Client: My target is a DUF2147 domain-containing protein from a Cytophagales bacterium: MKSLLIILGLTLIGQSALAQQTGSIEGKWRDNEKNAVVLIYKQDGKYYGKLVAADDPKKNAHIQQNTIIVLDAFEWEEDDEYCCGTLYQPEEDRRLDGSLELLDNNTLEVTGYWGWFSGSRDWTRIKD

My starting nanobody is: QVQLVESGGGLVQAGGSLRLSCAASGSVFGFKTMGWYRQAPGKQREVVATSTRRGITTYADSVKGRFTISRDNDKNTVDLQMNNLKPEDTADYYCRATARVSASRRATYWGQGTQVTVSS

Predicted complex (target, then binder):
């Protein structure tokens, strides 16, 4: 009696286009304003971004000796949006609540919040 | 504090066209997905068309090829061009928008609706 199952595959492959992540934010991104490279990775269901390169050898040496997390514990929220994490700006030693939005496969909007204000920057994907 | 204002509804003959417009305003950190929903008498409200802020669109199968959604992110407007209208398109049409109200929270807003009547 085989029915089915797995039943109906349909149940296993149900479709929910509007609620699905439409792309992945994991991978290497260039912070265009800082001219630095951030590796975004997923750990324990949350997203983190660590600095992996910068625009001069001294900054690169520091990055190699220290783990610098600039995106901390972001969660997928809906569609292409991520919330609930912290942005760290190491040059200013400043932490802001943040949100992320994947604007297209190669453009990530990174938004920081400060009181009633917000500011956004675009990061560009670095393809392997 | 958030307002969605629809316009453009009315009476039209079958085969005709209408353009609906929705303007969103209010104190939020940005309007995100916007779209049009409709509800005919005695039926459930259904999605007609949506657009993400970057312009990714979806359409109900029943309107694909006849309706076109477009938006202006600077003005926070979303329009629905409805062509080749059929009596089955008769409904109240509602604008829906989601918006970020804090770093950690989104909220959903609805307009008051605009009636579209397509006569045969």
């Amino acid at each position: 009696m085989k029915s089915l199952l797995i039943i109906l595959g349909l149940t296993l492959i149900g479709q929910s286009a509007l609620a699905q992540q439409t792309g992945s934010i994991e991978g290497k991104w260039r912070d265009n304003e800082k001219n630095a490279v951030v590796l975004i990775y997923k750990q324990d269901g949350k997203y983190y971004g660590k600095l992996v390169a910068a625009d001069d050898p001294k900054k690169n040496a520091h990055i190699q000796q220290n783990t610098i997390i600039v995106l901390d514990a972001f969660e997928w929220e809906e569609d292409d949006e991520y919330c609930c994490g912290t942005l760290y700006q190491p040059e200013e030693d400043r932490r802001l609540d943040g949100s992320l939005e994947l604007l297209d496969n190669n453009t990530l909007e990174v938004t920081g919040y400060w009181g009633w204000f917000s500011g956004s920057r675009d990061w560009t994907r670095i393809k392997d | 504090q958030v307002q969605l204002v629809e316009s453009g509804g009315g009476l039209v003959q079958a085969g005709g066209s209408l353009r609906l417009s929705c303007a969103a305003s209010g104190s939020v950190f940005g309007f995100k997905t916007m779209g049009w929903y409709r509800q005919a008498p005695g039926k459930q409200r259904e999605v007609v068309a949506t657009s993400t802020r970057r312009g990714i669109t979806t359409y109900a199968d029943s309107v694909k090829g006849r309706f076109t959604i477009s938006r202006d992110n600077d003005k926070n407007t979303v329009d629905l061009q409805m062509n080749n209208l059929k009596p089955e398109d008769t409904a109240d049409y509602y604008c829906r928008a989601t918006a970020r109200v804090s770093a950690s929270r989104r909220a959903t807003y609805w307009g008051q609706g605009t009636q579209v009547t397509v006569s045969s």

How does it sit?

Consultant: The structures and effects here come from a prediction model, and real binding may differ. Numbering is sequential along each chain, and residues are the binder's unless marked as the target's.

In CDR3, Arg100 and Arg106 form salt bridges across target Glu77, Glu78 and Glu81. Lys32 in CDR1 and Arg53 in CDR2 pair with target Glu101, and Arg54 with target Asp80. Phe29 rests on an aromatic patch around target Tyr113.

Client: Would Arg54Leu, Thr58Tyr and Ser104Arg together tighten or loosen the grip?

Consultant: Loosen it, the model predicts. Leu54 still touches target Leu103 but gives up the salt bridge to target Asp80 and a hydrogen bond to target Thr22. Arg104 reaches target Cys84, while Tyr58 finds no steady partner. The start remains our working design until a mutant beats it.

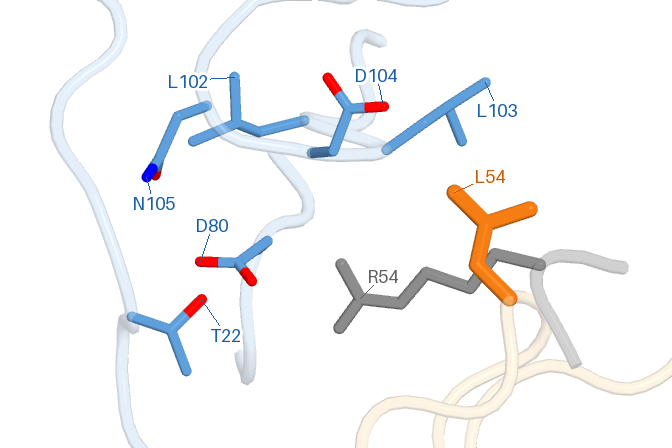
Arg54Leu near target Thr22, Asp80 and Leu103, with the old side chain gray, the new orange and the target blue. Here and below, any dashes link polar atoms that lie close in one sampled model; the discussion ignores those that don't recur across predictions.

Client: Claim: Arg54Leu alone makes a better binder. Agree or disagree?

Consultant: Disagree; predicted binding is worse. In this pose, leucine's contact with target Leu103 apparently cannot repay the lost salt bridge and hydrogen bond.

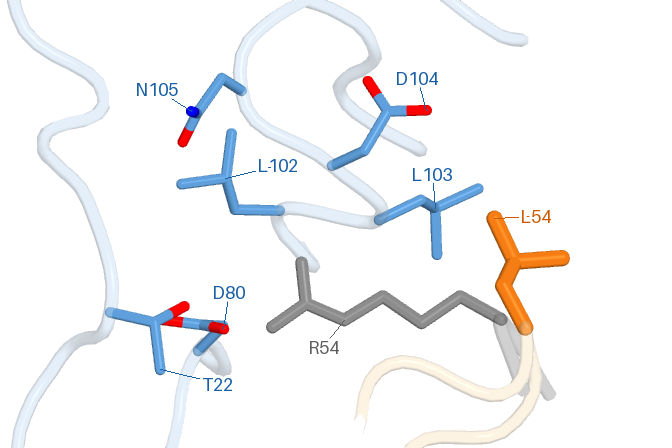
Arg54Leu alone, beside target Thr22, Asp80 and Leu103.

Client: True or false: Arg105Gly binds less tightly.

Consultant: True, as modelled. Arg105 only grazes target Glu77, so lost contact explains little. The pose shifts, perhaps because glycine makes CDR3 more flexible.

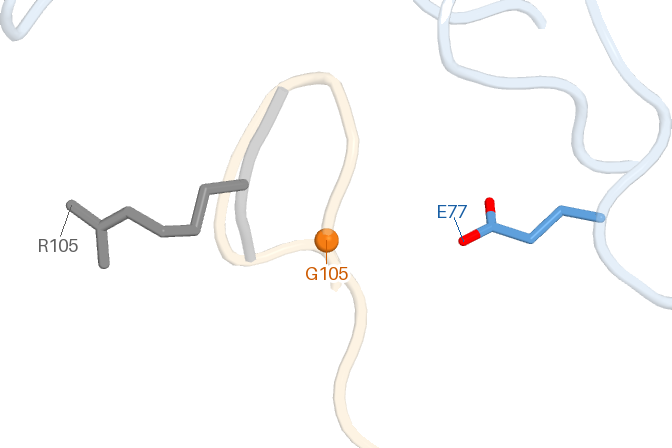
Arg105Gly beside target Glu77.

Client: If the working design acquires Lys32Ser, Ile56Leu and Ser104Arg, which way does binding move?

Consultant: Upward, by prediction, so all three carry forward. Ile56 had no steady partner, whereas Leu56 nestles against target Thr22, Asp104 and Asn105. Ser32 replaces the salt bridge to target Glu101 with a hydrogen bond, and Arg104 meets target Cys84.

The binder also shifts: Phe29 leaves most of its patch, while framework Tyr37 and Val47 reach target Leu18 and Gln20. No single change can take the credit.

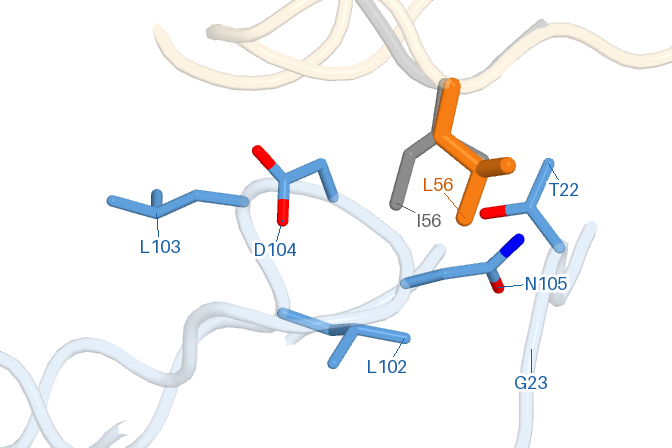
Ile56Leu near target Thr22, Asp104 and Asn105, with the old binder laid onto the new pose.

Client: Would Leu56Lys, Thr58Tyr and Arg104Tyr tighten or loosen the grip?

Consultant: Loosen it greatly, in the model. Lys56 keeps only target Thr22, suggesting that a flexible, charged chain suits this spot less than leucine. Tyr58 moves to target Ala17 and Tyr104 hydrogen-bonds to target Asp97, but the shifted pose pulls Tyr37 off target Leu18.

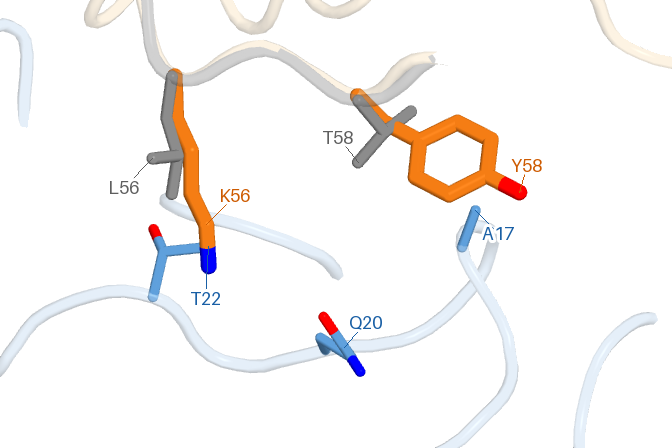
Leu56Lys and Thr58Tyr near target Ala17, Gln20 and Thr22, with the old binder overlaid on the new pose.

Client: Claim: Ser32Asn, Arg53Lys and Arg106His improve the working design. Agree?

Consultant: Disagree; expected binding is far worse. Arg106 bridges target Glu78, Asp79 and Glu81, and the shorter, mostly neutral histidine loses all three. Lys53 keeps target Glu101 but drops target Glu109, while Asn32 preserves its hydrogen bond. Lost charge pairing is a plausible cause.

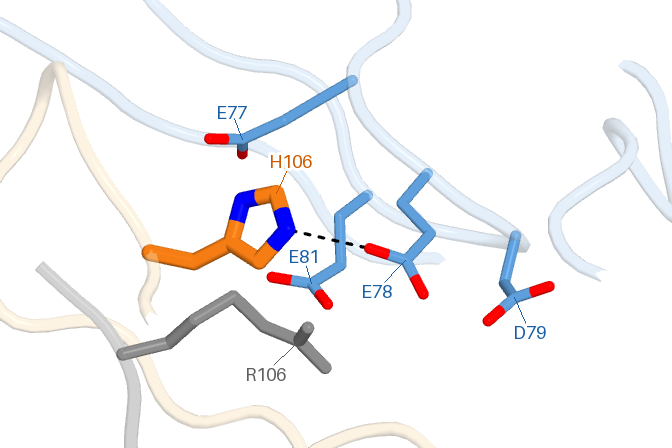
Arg106His beside target Glu77, Glu78, Asp79 and Glu81.

Client: True or false: Thr52Ile, Arg96Leu and Thr98Ile weaken binding.

Consultant: True, the prediction says. Ile52 has no hydroxyl to bond with the backbone of target Leu103, and Leu96 forfeits salt bridges to target Glu78 and Asp79. Position 98 had little contact to lose. Hydrophobic side chains seem poor substitutes for those polar links.

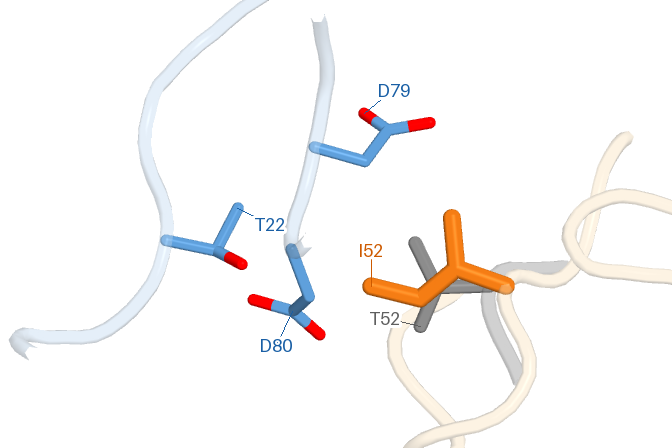
Thr52Ile near target Thr22, Asp79 and Asp80, with the old binder overlaid on the new pose.

Client: Suppose we add Ser32Glu, Arg54Lys and Leu56Phe. Where does binding go?

Consultant: Sharply downward, by prediction. The model cannot place this mutant reliably, so contacts offer no explanation. Ser32 bonded to target Glu101, and a glutamate there might be repelled, but that is conjecture.

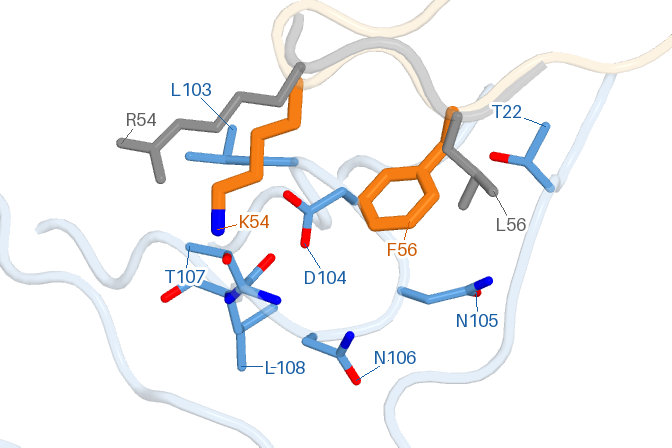
Arg54Lys and Leu56Phe near target Thr22, Leu103 and Asp104, with the mutant laid onto the earlier pose.

Client: Would Arg54Leu tighten or loosen the current working design's grip?

Consultant: Tighten it, as computed, and the change stays. In the shifted pose, position 54 makes a backbone-to-backbone hydrogen bond with target Leu103. Leucine keeps that bond and the packing against target Leu103 and Asp104, and adds target Thr107, though it sacrifices a salt bridge to target Asp122.

The same change hurt earlier, probably because arginine then had different partners, target Thr22 and Asp80. A residue's value can depend on the pose.

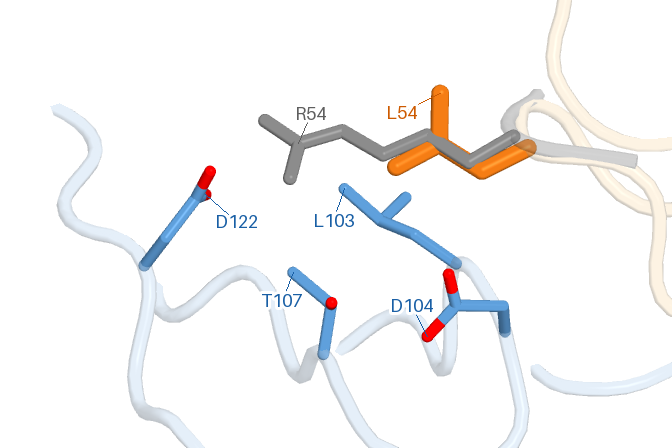
Arg54Leu among target Leu103, Asp104, Thr107 and Asp122.

Client: Claim: Thr52Ile, Arg105Thr and Arg106Ser give a better binder. Agree?

Consultant: Disagree; it is predicted to bind far worse. Ser106 hydrogen-bonds to target Glu77 and Glu81, but three salt bridges vanish. Ile52 again loses its bond to the target backbone, while position 105 stays marginal. Neutral hydrogen bonds may not replace charge on this acidic stretch.

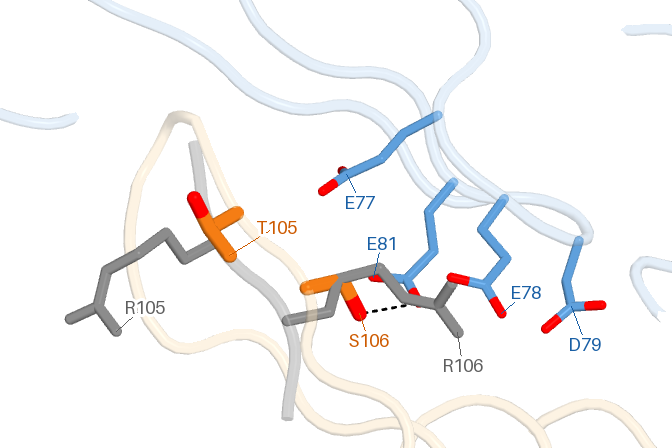
Arg106Ser and Arg105Thr beside target Glu77, Glu78, Asp79 and Glu81.

Client: True or false: the Gly30Ala, Thr58Tyr and Thr98Gly mutant binds less tightly.

Consultant: False; modelled binding is tighter, and this becomes the working design. Position 58 trades target Thr22 for target Gln20. Framework Arg45 gains target Leu18, and the backbone of Arg106 bonds to target Glu77, although Ser32 releases target Glu101.

Ala30 and Gly98 have no steady contacts, so any contribution from them is presumably indirect. Tyr58 also appeared in two losing mutants, leaving its own share uncertain.

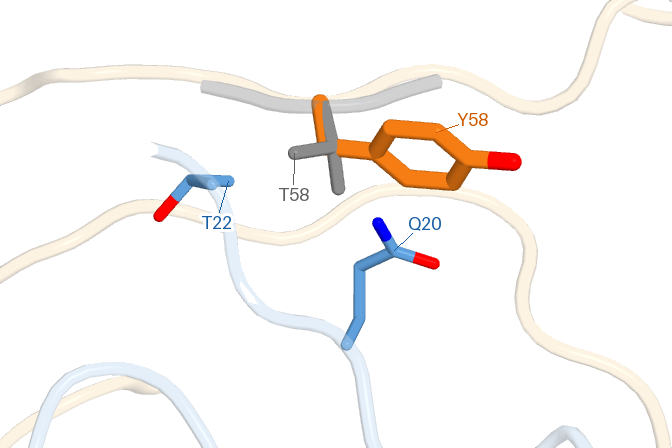
Thr58Tyr near target Gln20 and Thr22.

Client: If it acquires Leu56Thr, which way does binding move?

Consultant: Steeply downward, the model predicts. Leucine lies against target Thr22, Asp104 and Asn105, whereas the shorter threonine only skims that surface. This lone change is good evidence that leucine's fit matters.

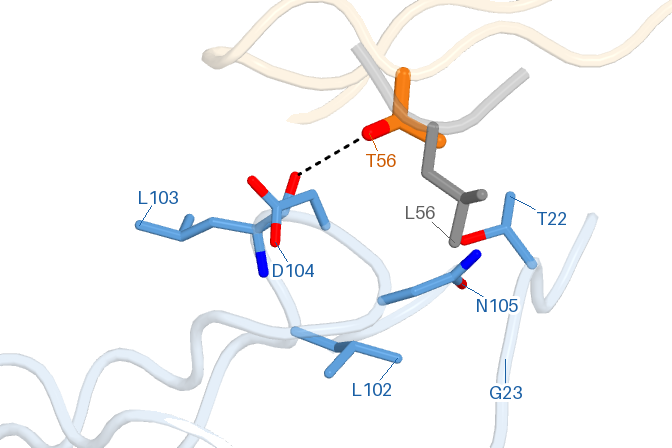
Leu56Thr near target Thr22, Asp104 and Asn105.

Client: Would Ser32Phe, Leu54Tyr and Arg96Asn tighten or loosen the grip?

Consultant: Loosen it greatly, by prediction, with no dependable pose to inspect. Aromatic rings might crowd target Glu81 and Leu103, and asparagine cannot reproduce Arg96's salt bridges, but the causes cannot be separated.

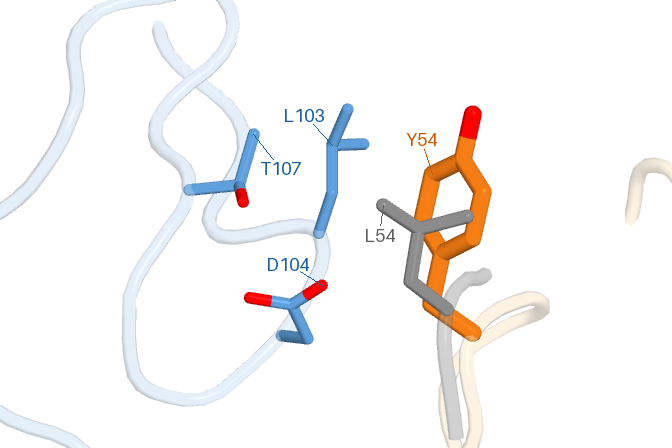
Leu54Tyr near target Leu103, Asp104 and Thr107.

Client: Claim: Thr52Ala binds better. Agree or disagree?

Consultant: Disagree; computed binding is worse. Alanine loses the hydrogen bond to the backbone of target Leu103, and Leu56 slips off target Asn105. Threonine's hydroxyl probably helps seat CDR2.

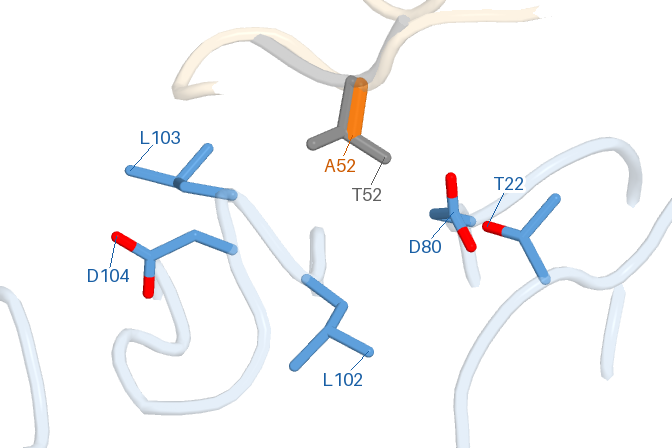
Thr52Ala near target Asp80, Leu102 and Leu103.

Client: True or false: Leu54Phe, Arg100Asp and Arg106Ser weaken binding.

Consultant: True, and the predicted loss is large. Both arginines' salt bridges disappear, and the binder adopts a different pose, with Phe54 against target Thr86 and Arg95 through Asp97. Asp100 would likely be repelled by its former partners, target Glu77 and Glu81.

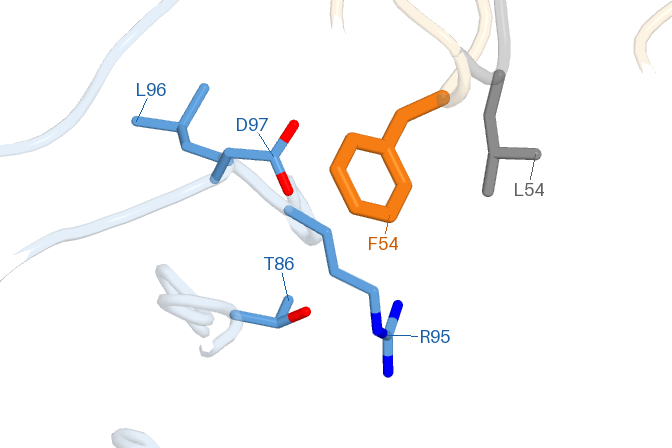
Leu54Phe near target Thr86, Arg95, Leu96 and Asp97, with the old binder overlaid on the new pose.

Client: Suppose the change is Leu56Ser. Where does binding go?

Consultant: Downward, in the model. Serine touches target Asp104 and hydrogen-bonds to the backbone of target Asn105, but loses target Thr22. That bond may explain why it suffers less than threonine, though it apparently cannot replace leucine's packing.

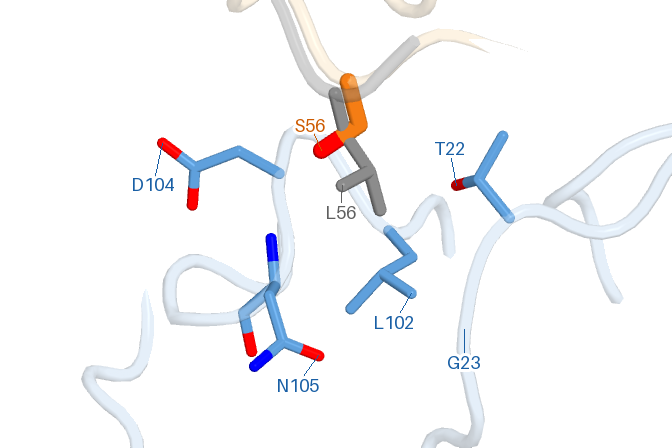
Leu56Ser near target Thr22, Asp104 and Asn105.

Client: Would Thr52Asn, Arg53Lys and Arg104Tyr tighten or loosen the grip?

Consultant: Loosen it greatly, as predicted. Local contacts don't explain this: Asn52 and Lys53 keep their predecessors' bonds, and Tyr104 adds one to target Asp97. The shifted pose may matter more, since Phe29 returns to the aromatic patch while Thr33 leaves target Asp79 and Tyr37 leaves target Leu18.

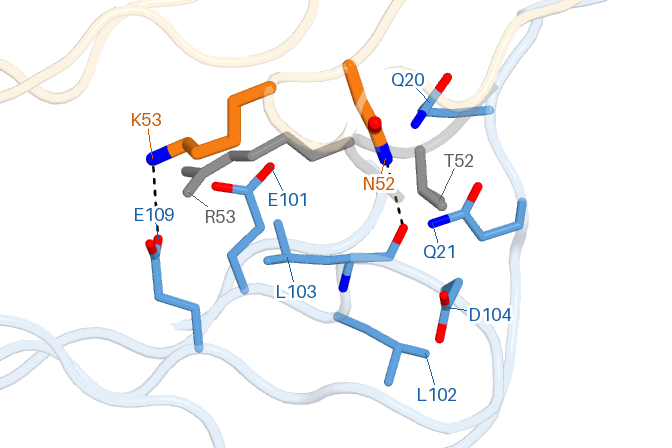
Arg53Lys and Thr52Asn near target Glu101, Leu103 and Glu109.

Client: Which design is best overall?

Consultant: The one carrying Gly30Ala, Lys32Ser, Arg54Leu, Ile56Leu, Thr58Tyr, Thr98Gly and Ser104Arg: QVQLVESGGGLVQAGGSLRLSCAASGSVFAFSTMGWYRQAPGKQREVVATSTRLGLTYYADSVKGRFTISRDNDKNTVDLQMNNLKPEDTADYYCRAGARVSARRRATYWGQGTQVTVSS

It is predicted to bind far better than the start, with a confidently modelled interface.

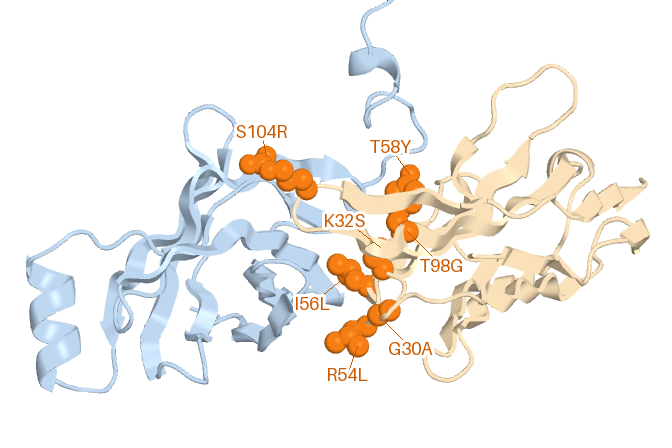
The final complex, with the target pale blue, the binder pale orange and changed side chains as orange spheres.

Client: What does this target want from a binder?

Consultant: The predictions favor arginines facing its acids: Arg96, Arg100 and Arg106 against target Glu77, Glu78, Asp79 and Glu81, and Arg53 against target Glu101 and Glu109.

In CDR2 they favor Thr52's hydroxyl bonded to the backbone of target Leu103, with leucines packing nearby at 56 and, in the final pose, 54. Around this core, small, polar Ser32 bonds to target Glu81, Tyr58 meets target Gln20, Arg104 meets target Cys84, and framework Tyr37, Arg45 and Trp110 gather on target Leu18.

They disfavor short polar residues at 56, alanine at 52 and, in the starting design, glycine at 105. Replacing those four acid-facing arginines or enlarging residue 32 also looks unfavorable, though that evidence comes only from combined changes.